# Side-chain changes in an antibody Fv against HPr

The target is the phosphocarrier protein HPr.

Target sequence: MKIRLNDSTDATEIVSIANRFKNCDIDAQFGRYVIDLKSILGVLSFGLPKDIDINIMGPEIDIEIFNKAIKKWRV

Starting Fv, numbered sequentially along each chain: VH: QVQLVQSGAEVKKPGASVKVSCKAFGYTFTSYYIHWVRQAPGQGLEWVGWINAGSGGTNYAQKFQGRVTMTRDTSISTAYMELSRLRSDDTAVYYCARALGKARPLDIWGQGTMVTVSS VL: DIQMTQSPSSVSASVGDRVTIACRASESIIYFLNWYQQRPGKAPQLLIYAADSLQSGVPSRFSGSGSGTDFTLTINSLQPEDFATYYCQQNKTPPLTFGGGTKLEIK

This is the structural model for those sequences.
């Protein structure tokens, strides 16, 4: 899934959401750089604003809930 | 069959404590949170708190902080809620319910335990 | 704390009617909203999670909608077994909070 984060407010909010999913591995990718979406420092290191790719692995119901929760950033 | 079975009804005097048990069947107890929710007669549902059955970590609604203790015994797949310094407005049915994670709903509920606090 | 406001507090309806129940959060809860049904003398049962996802085994006449602060539960063709109390509940931020309930009664 590709999303756009505009500023540190977006970064803070999406990191907070990601940290609710303890049973999921959630990666954010830009080019060759892959970071843990649960890391605020990782997300900020992309240099916002940025379009990033999100990859989530875990239980199907958790993936469903997570994807709904981040829908507002989807590009 | 997945279920949660709670201990029987309790009658207590003001100032006493009560300990309600919730035994899990048919699933991996330590993978779930156990929540406690109460309902006063004729009233709505009120969240008391949760315990992570695996880690033992807890979170209590501020209203109950200092009076409630949630524990579990993983060897018998049982969660407990103890409420101290009881008063008449603690009279309620106390439910336990499970959730797989913080983002998950309460998908299985116990049958409820009536706790009556009266002089 | 996030307050959940349900309306109406009660509704009378006939079998076959379409009923809607509203739930409002005091701040955005995104999609972290669940609906429960409680029949008299019984424990609550999960109907809908994540605002609009139907729990396994729940009849398709139940549906949920909304996001952010405003949510709706709809029952499209009311059946006799649907006469119960309905609660919304947010699970975005502890303390988890329930709406005040909507009692659905037979007319």
């Amino acid at each position: 899934m590709k999303i756009r984060l505009n500023d540190s407010t977006d970064a803070t909010e999406i990191v907070s959401i990601a940290n609710r999913f303890k049973n999921c591995d959630i990666d954010a990718q830009f080019g060759r750089y892959v970071i843990d979406l649960k890391s605020i420092l990782g997300v900020l290191s992309f240099g916002l604003p940025k379009d990033i790719d999100i990859n989530i692995m875990g239980p199907e119901i958790d993936i469903e809930i997570f994807n709904k929760a981040i829908k507002k950033w989807r590009v | 069959q997945v279920q949660l079975v709670q201990s029987g009804a309790e009658v207590k005097k003001p100032g006493a404590s009560v300990k309600v048990s919730c035994k899990a069947f048919g699933y991996t107890f330590t993978s779930y949170y156990i929540h406690w929710v109460r309902q006063a007669p004729g009233q709505g549902l009120e969240w008391v708190g949760w315990i992570n059955a695996g880690s033992g970590g807890t979170n209590y609604a501020q209203k109950f902080q200092g009076r409630v203790t949630m524990t579990r015994d993983t060897s018998i797949s049982t969660a407990y809620m103890e409420l101290s310094r009881l008063r008449s407005d603690d009279t309620a049915v106390y439910y336990c319910a499970r959730a797989l994670g913080k983002a998950r709903p309460l998908d299985i509920w116990g049958q409820g335990t009536m706790v009556t606090v009266s002089s | 704390d996030i307050q959940m406001t349900q309306s109406p507090s009660s509704v009378s309806a006939s079998v076959g009617d379409r009923v809607t129940i509203a739930c409002r959060a005091s701040e955005s809860i995104i999609y972290f909203l669940n609906w429960y049904q409680q029949r008299p003398g019984k424990a609550p049962q999960l109907l809908i999670y994540a605002a609009d996802s139907l729990q396994s085994g729940v009849p398709s006449r139940f549906s949920g909608s909304g996001s952010g602060t405003d949510f709706t539960l709809t029952i499209n063709s009311l059946q006799p077994e649907d006469f119960a109390t309905y609660y919304c509940q947010q699970n975005k931020t502890p303390p988890l909070t329930f709406g005040g309930g909507t009692k659905l009664e037979i007319k």

All structures and binding outcomes here are computed predictions, not experimental measurements.

## Round 1: L:Y49→V

The L:Y49→V variant is predicted to bind the target far worse than the start (L: and H: mark the binder's light and heavy chains; target residues have no prefix). This framework tyrosine lies against I61 and I65 and hydrogen-bonds to E64. Valine has neither its reach nor its hydroxyl, which may be why no reliable complex is predicted. The start remains the current lead.

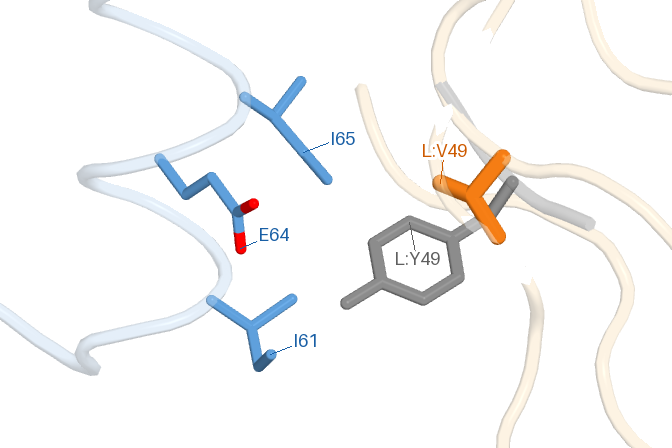
L:Y49→V, with the old side chain in gray, the new one in orange and target residues I61, E64 and I65 in blue. Throughout, dashed lines are the polar contacts of just the one model drawn; only those that persist from model to model count as bonds in the text.

## Round 2: L:D52→Q

The L:D52→Q variant shows much poorer predicted binding and is dropped. In CDR-L2, the aspartate forms a salt bridge with K68. With neutral glutamine the Fv cannot be placed with confidence, suggesting that the charge pair matters.

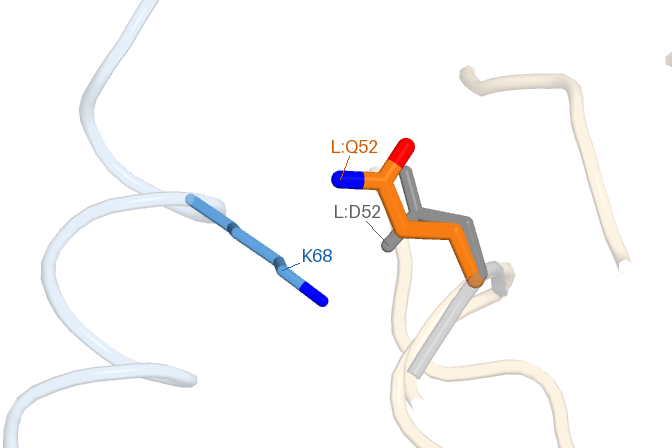
L:D52→Q near K68, with the variant laid onto the earlier design's pose.

## Round 3: H:A103→V

Following H:A103→V, the Fv is expected to bind about as tightly as the current lead. The CDR-H3 alanine touches F21. Valine also reaches R20 and I65, and L:N91 gains a backbone hydrogen bond to R20. The added contacts bring no clear advantage, so alanine stays.

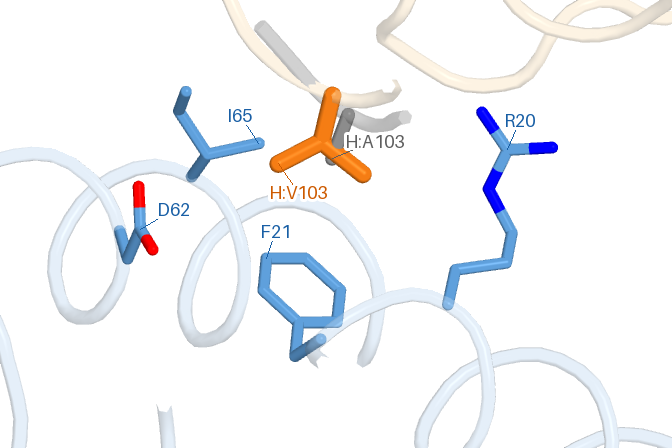
H:A103→V beside R20, F21, D62 and I65.

## Round 4: L:Y49→K

The L:Y49→K variant is predicted to bind far worse and is set aside. Lysine could in principle pair with E64, but no dependable binding geometry emerges. A flexible, charged chain seems a poor substitute for an aromatic ring over I61 and I65.

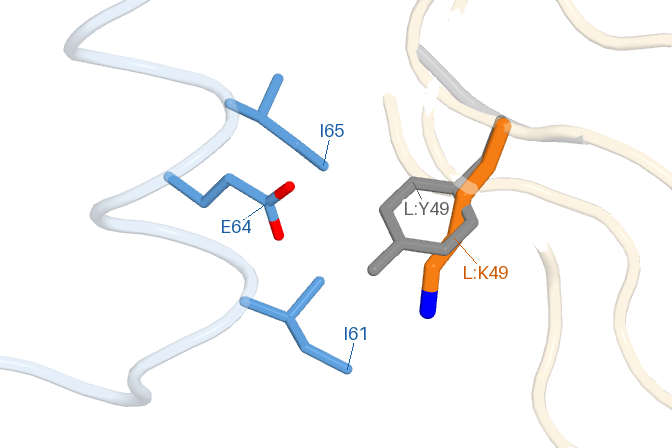
L:Y49→K near I61, E64 and I65, superimposed on the earlier design's pose.

## Round 5: H:R104→I

The H:R104→I variant shows poorer predicted binding, leaving the current lead in place. This CDR-H3 arginine rests on I61 and forms a salt bridge with D62. Isoleucine offers nothing polar to that partly charged surface, a possible cause, although the variant's placement is too uncertain to tell.

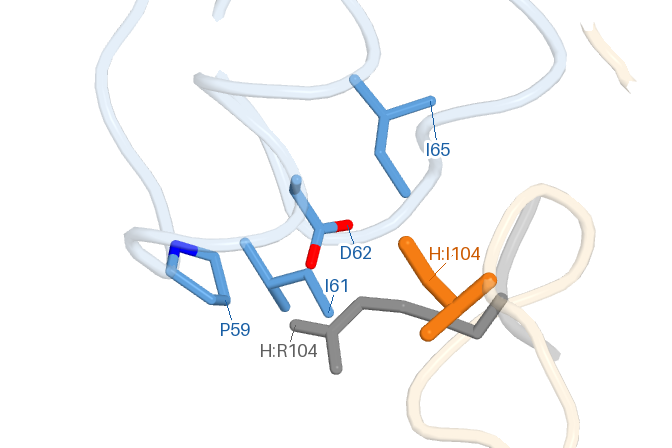
H:R104→I with P59, I61, D62 and I65.

## Round 6: H:A103→E

Following H:A103→E, the Fv is expected to bind less tightly, and the change is discarded. The alanine sits against F21, while the glutamate variant has no well-defined position on the target. A carboxylate is plausibly unwelcome beside a hydrophobic ring and near acidic D62.

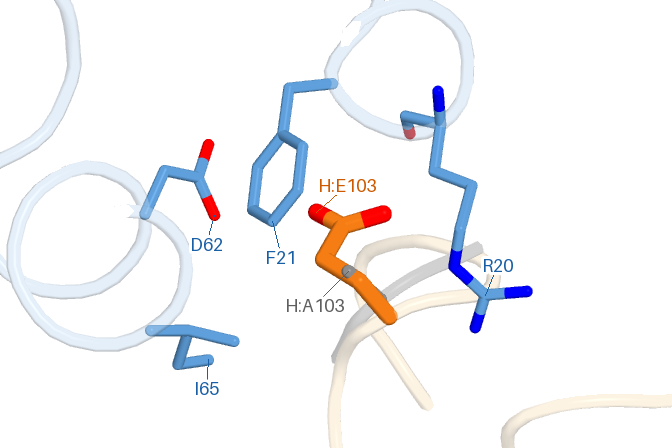
H:A103→E among R20, F21, D62 and I65.

## Round 7: H:R104→A

The H:R104→A variant is predicted to bind the target far worse and is not kept. No trustworthy complex is available to inspect, but a lone methyl group presumably gives up both the packing against I61 and the bridge to D62.

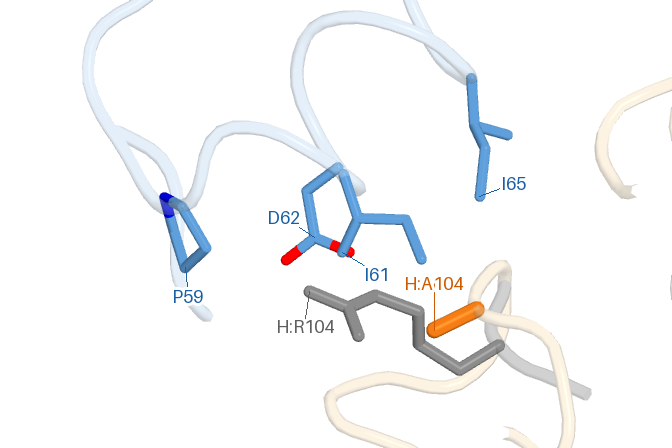
H:R104→A beside P59, I61, D62 and I65.

## Round 8: H:R104→T

The H:R104→T variant shows better predicted binding and becomes the current lead. Threonine loses the D62 salt bridge but stays against I61, and H:L100 now meets P59. The bridge therefore appears dispensable. Threonine may suit this site by being compact and partly polar, with more packing surface than alanine and less hydrophobic bulk than isoleucine.

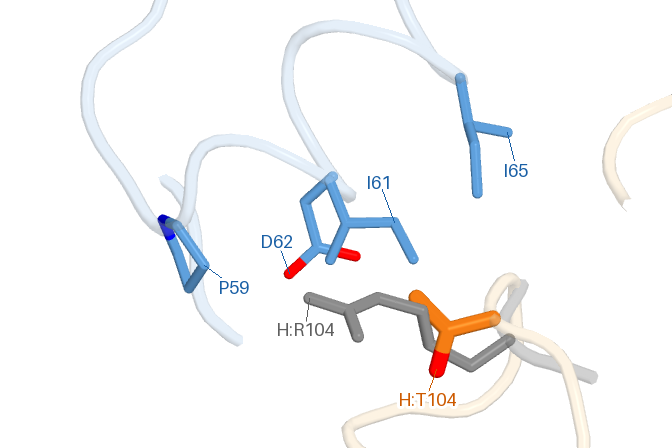
H:R104→T near P59, I61, D62 and I65.

## Round 9: L:I30→N

Following L:I30→N, the Fv is expected to bind more tightly, and the change is carried forward. In CDR-L1, isoleucine contacts I17 and A69. Asparagine lets go of I17, still touches A69 and adds a hydrogen bond to its backbone. Satisfying that polar group appears to be worth more than the lost hydrophobic contact.

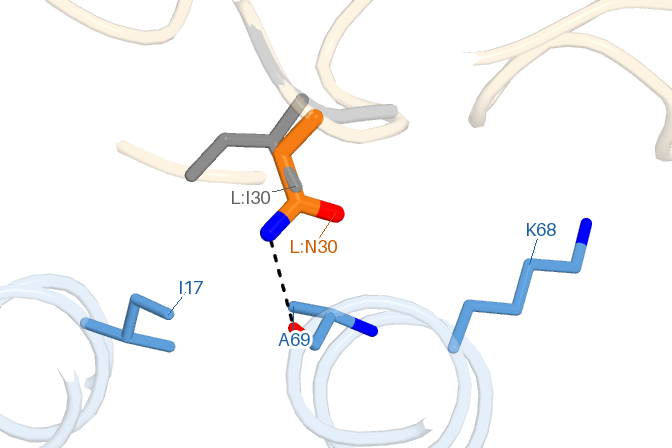
L:I30→N with I17, K68 and A69.

## Round 10: H:K102→L

The H:K102→L variant is predicted to bind the target better and takes over as the current lead. This CDR-H3 position keeps its backbone hydrogen bond to R20, and leucine adds packing against K22. Elsewhere, L:Y31 now touches and hydrogen-bonds to K71. Leucine likely helps by removing a positive charge near R20 and K22 while offering a surface that suits the hydrocarbon part of K22.

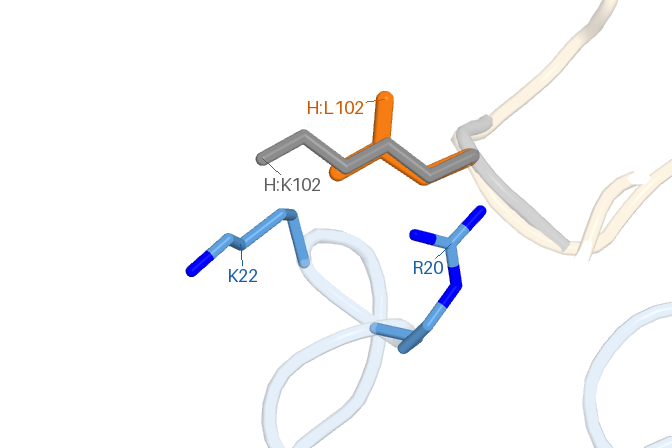
H:K102→L beside R20 and K22.

## Round 11: L:Y49→K

Made on the updated lead, the L:Y49→K variant again shows much poorer predicted binding. This time its contacts can be read: lysine retains I61 but loses the packing against E64 and I65, along with the E64 hydrogen bond. Gains elsewhere apparently cannot cover these losses, and tyrosine stays.

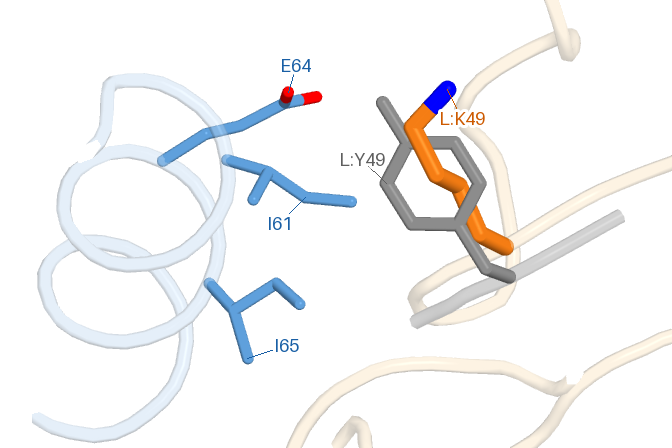
L:Y49→K with I61, E64 and I65.

## Round 12: L:F32→V and L:A50→W

Following L:F32→V and L:A50→W, the Fv is expected to bind far less tightly, and neither change is kept. L:F32 in CDR-L1 covers F21, I65 and A69. L:A50 in CDR-L2 fits against I65 and K68, with a backbone hydrogen bond to the latter. Valine may leave a cavity and tryptophan may crowd the helix, but no convincing complex is predicted, and the two effects cannot be separated.

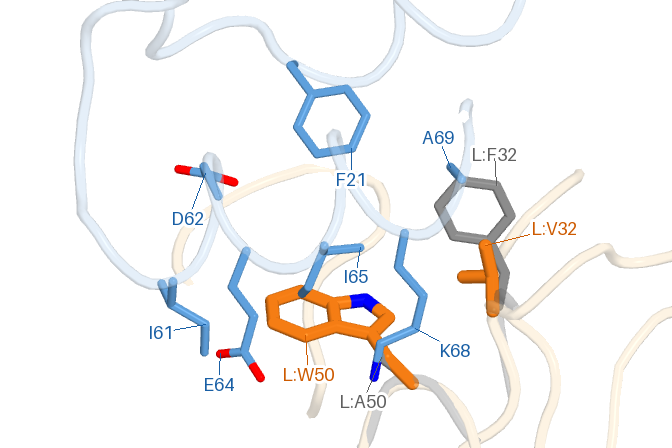
L:F32→V and L:A50→W near F21, I65, K68 and A69, laid onto the earlier design's pose.

## Round 13: L:A50→E

The L:A50→E variant is predicted to bind far worse and is dropped. Glutamate keeps alanine's contacts with I65 and K68, though L:F32 loses touch with F21. That difference hardly explains so large an effect. One possibility is the cost of burying a charge against I65 without gaining a salt bridge to K68.

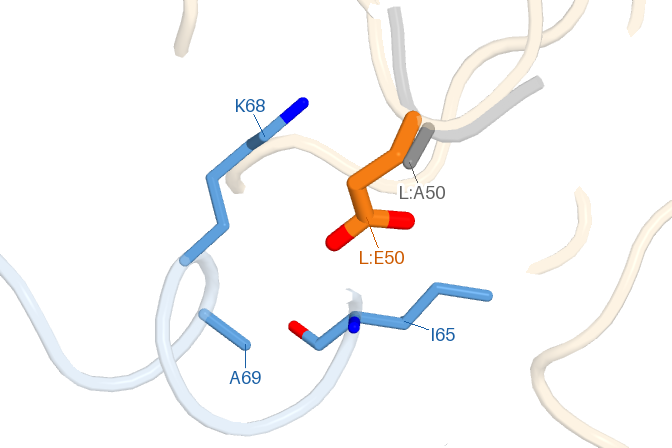
L:A50→E beside I65, K68 and A69.

## Round 14: L:Y31→V and L:P94→D

The variant with L:Y31→V and L:P94→D shows better predicted binding, and both changes enter the current lead. In CDR-L1, valine gives up the tyrosine's contacts with K71, keeps K68 and adds A69. In CDR-L3, proline only grazes R20, whereas aspartate forms a salt bridge with it. H:A103 also gains contact with R20, L:F32 reaches I17, and L:K92 hydrogen-bonds to S16. The new charge pair is an attractive explanation, but neither change is tested alone.

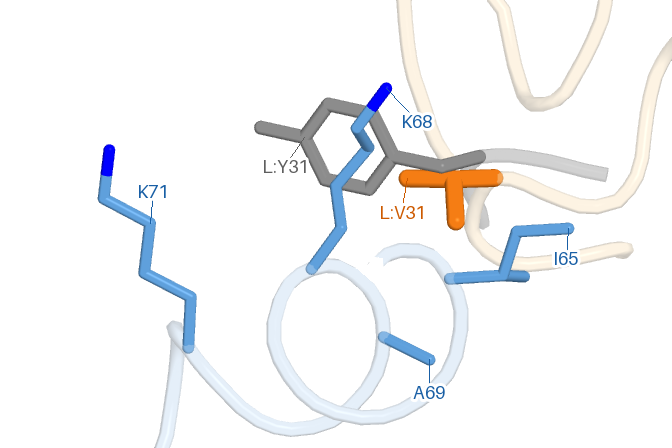
L:Y31→V with I65, K68, A69 and K71.

## Round 15: L:T93→Q

Following L:T93→Q, the Fv is expected to bind about as tightly as the current lead, which keeps its threonine. Either residue merely brushes R20, so this CDR-L3 side chain seems to contribute little.

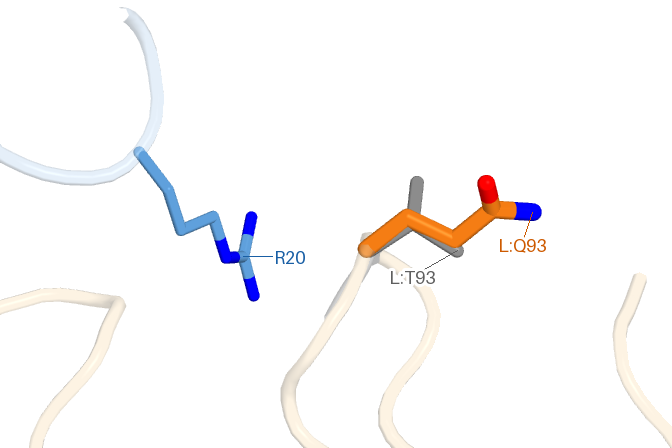
L:T93→Q near R20.

## Round 16: H:T104→H

The H:T104→H variant is predicted to bind the target worse and is not adopted. In the current lead, threonine touches both I61 and I65. Histidine keeps I61 but trades I65 for packing and a hydrogen bond with D62. A compact fit against the two isoleucines appears to matter more than engaging the aspartate.

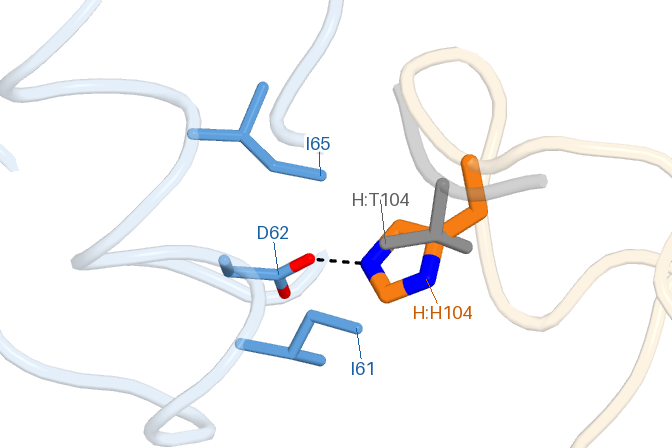
H:T104→H beside I61, D62 and I65.

## The highest-ranked design

The lead from round 14 ranks highest and is predicted to bind far better than the start. It carries H:K102→L, H:R104→T, L:I30→N, L:Y31→V and L:P94→D.

Its sequence: VH: QVQLVQSGAEVKKPGASVKVSCKAFGYTFTSYYIHWVRQAPGQGLEWVGWINAGSGGTNYAQKFQGRVTMTRDTSISTAYMELSRLRSDDTAVYYCARALGLATPLDIWGQGTMVTVSS VL: DIQMTQSPSSVSASVGDRVTIACRASESINVFLNWYQQRPGKAPQLLIYAADSLQSGVPSRFSGSGSGTDFTLTINSLQPEDFATYYCQQNKTDPLTFGGGTKLEIK

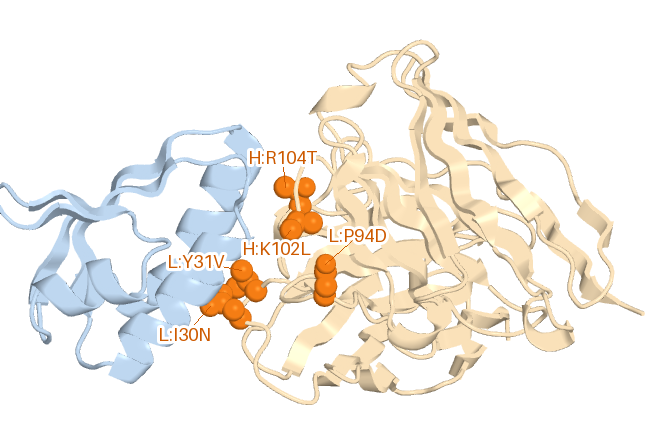
The final complex, with the target in pale blue, the binder in pale orange and side chains that differ from the start as orange spheres.

## What HPr wants from a binder

The predictions favor covering a hydrophobic patch, made of I17, F21, I61, I65 and A69, while pairing with the charges around it. The aromatic rings of L:Y49 and L:F32 supply much of the cover, although only the tyrosine is tested alone. Between and beside them, compact uncharged residues do best: alanine at L:50, alanine or valine at H:103, and threonine at H:104.

Around this patch, the predictions favor aspartate at L:52 facing K68, asparagine at L:30 for the A69 backbone, and leucine over lysine at H:102 beside R20 and K22. Valine at L:31 and an aspartate at L:94 that pairs with R20 are favored jointly. In the modelled complex, L:S53 also hydrogen-bonds to E64 and K68, while H:L102, L:N91 and L:K92 hold R20 through backbone hydrogen bonds.

The predictions argue against removing the ring at L:49, neutralizing L:52, putting glutamate at L:50 or H:103, or shrinking L:32 while enlarging L:50. At H:104, alanine, isoleucine, arginine and histidine all rank below threonine, suggesting that a close, partly polar fit counts for more there than a bond to D62.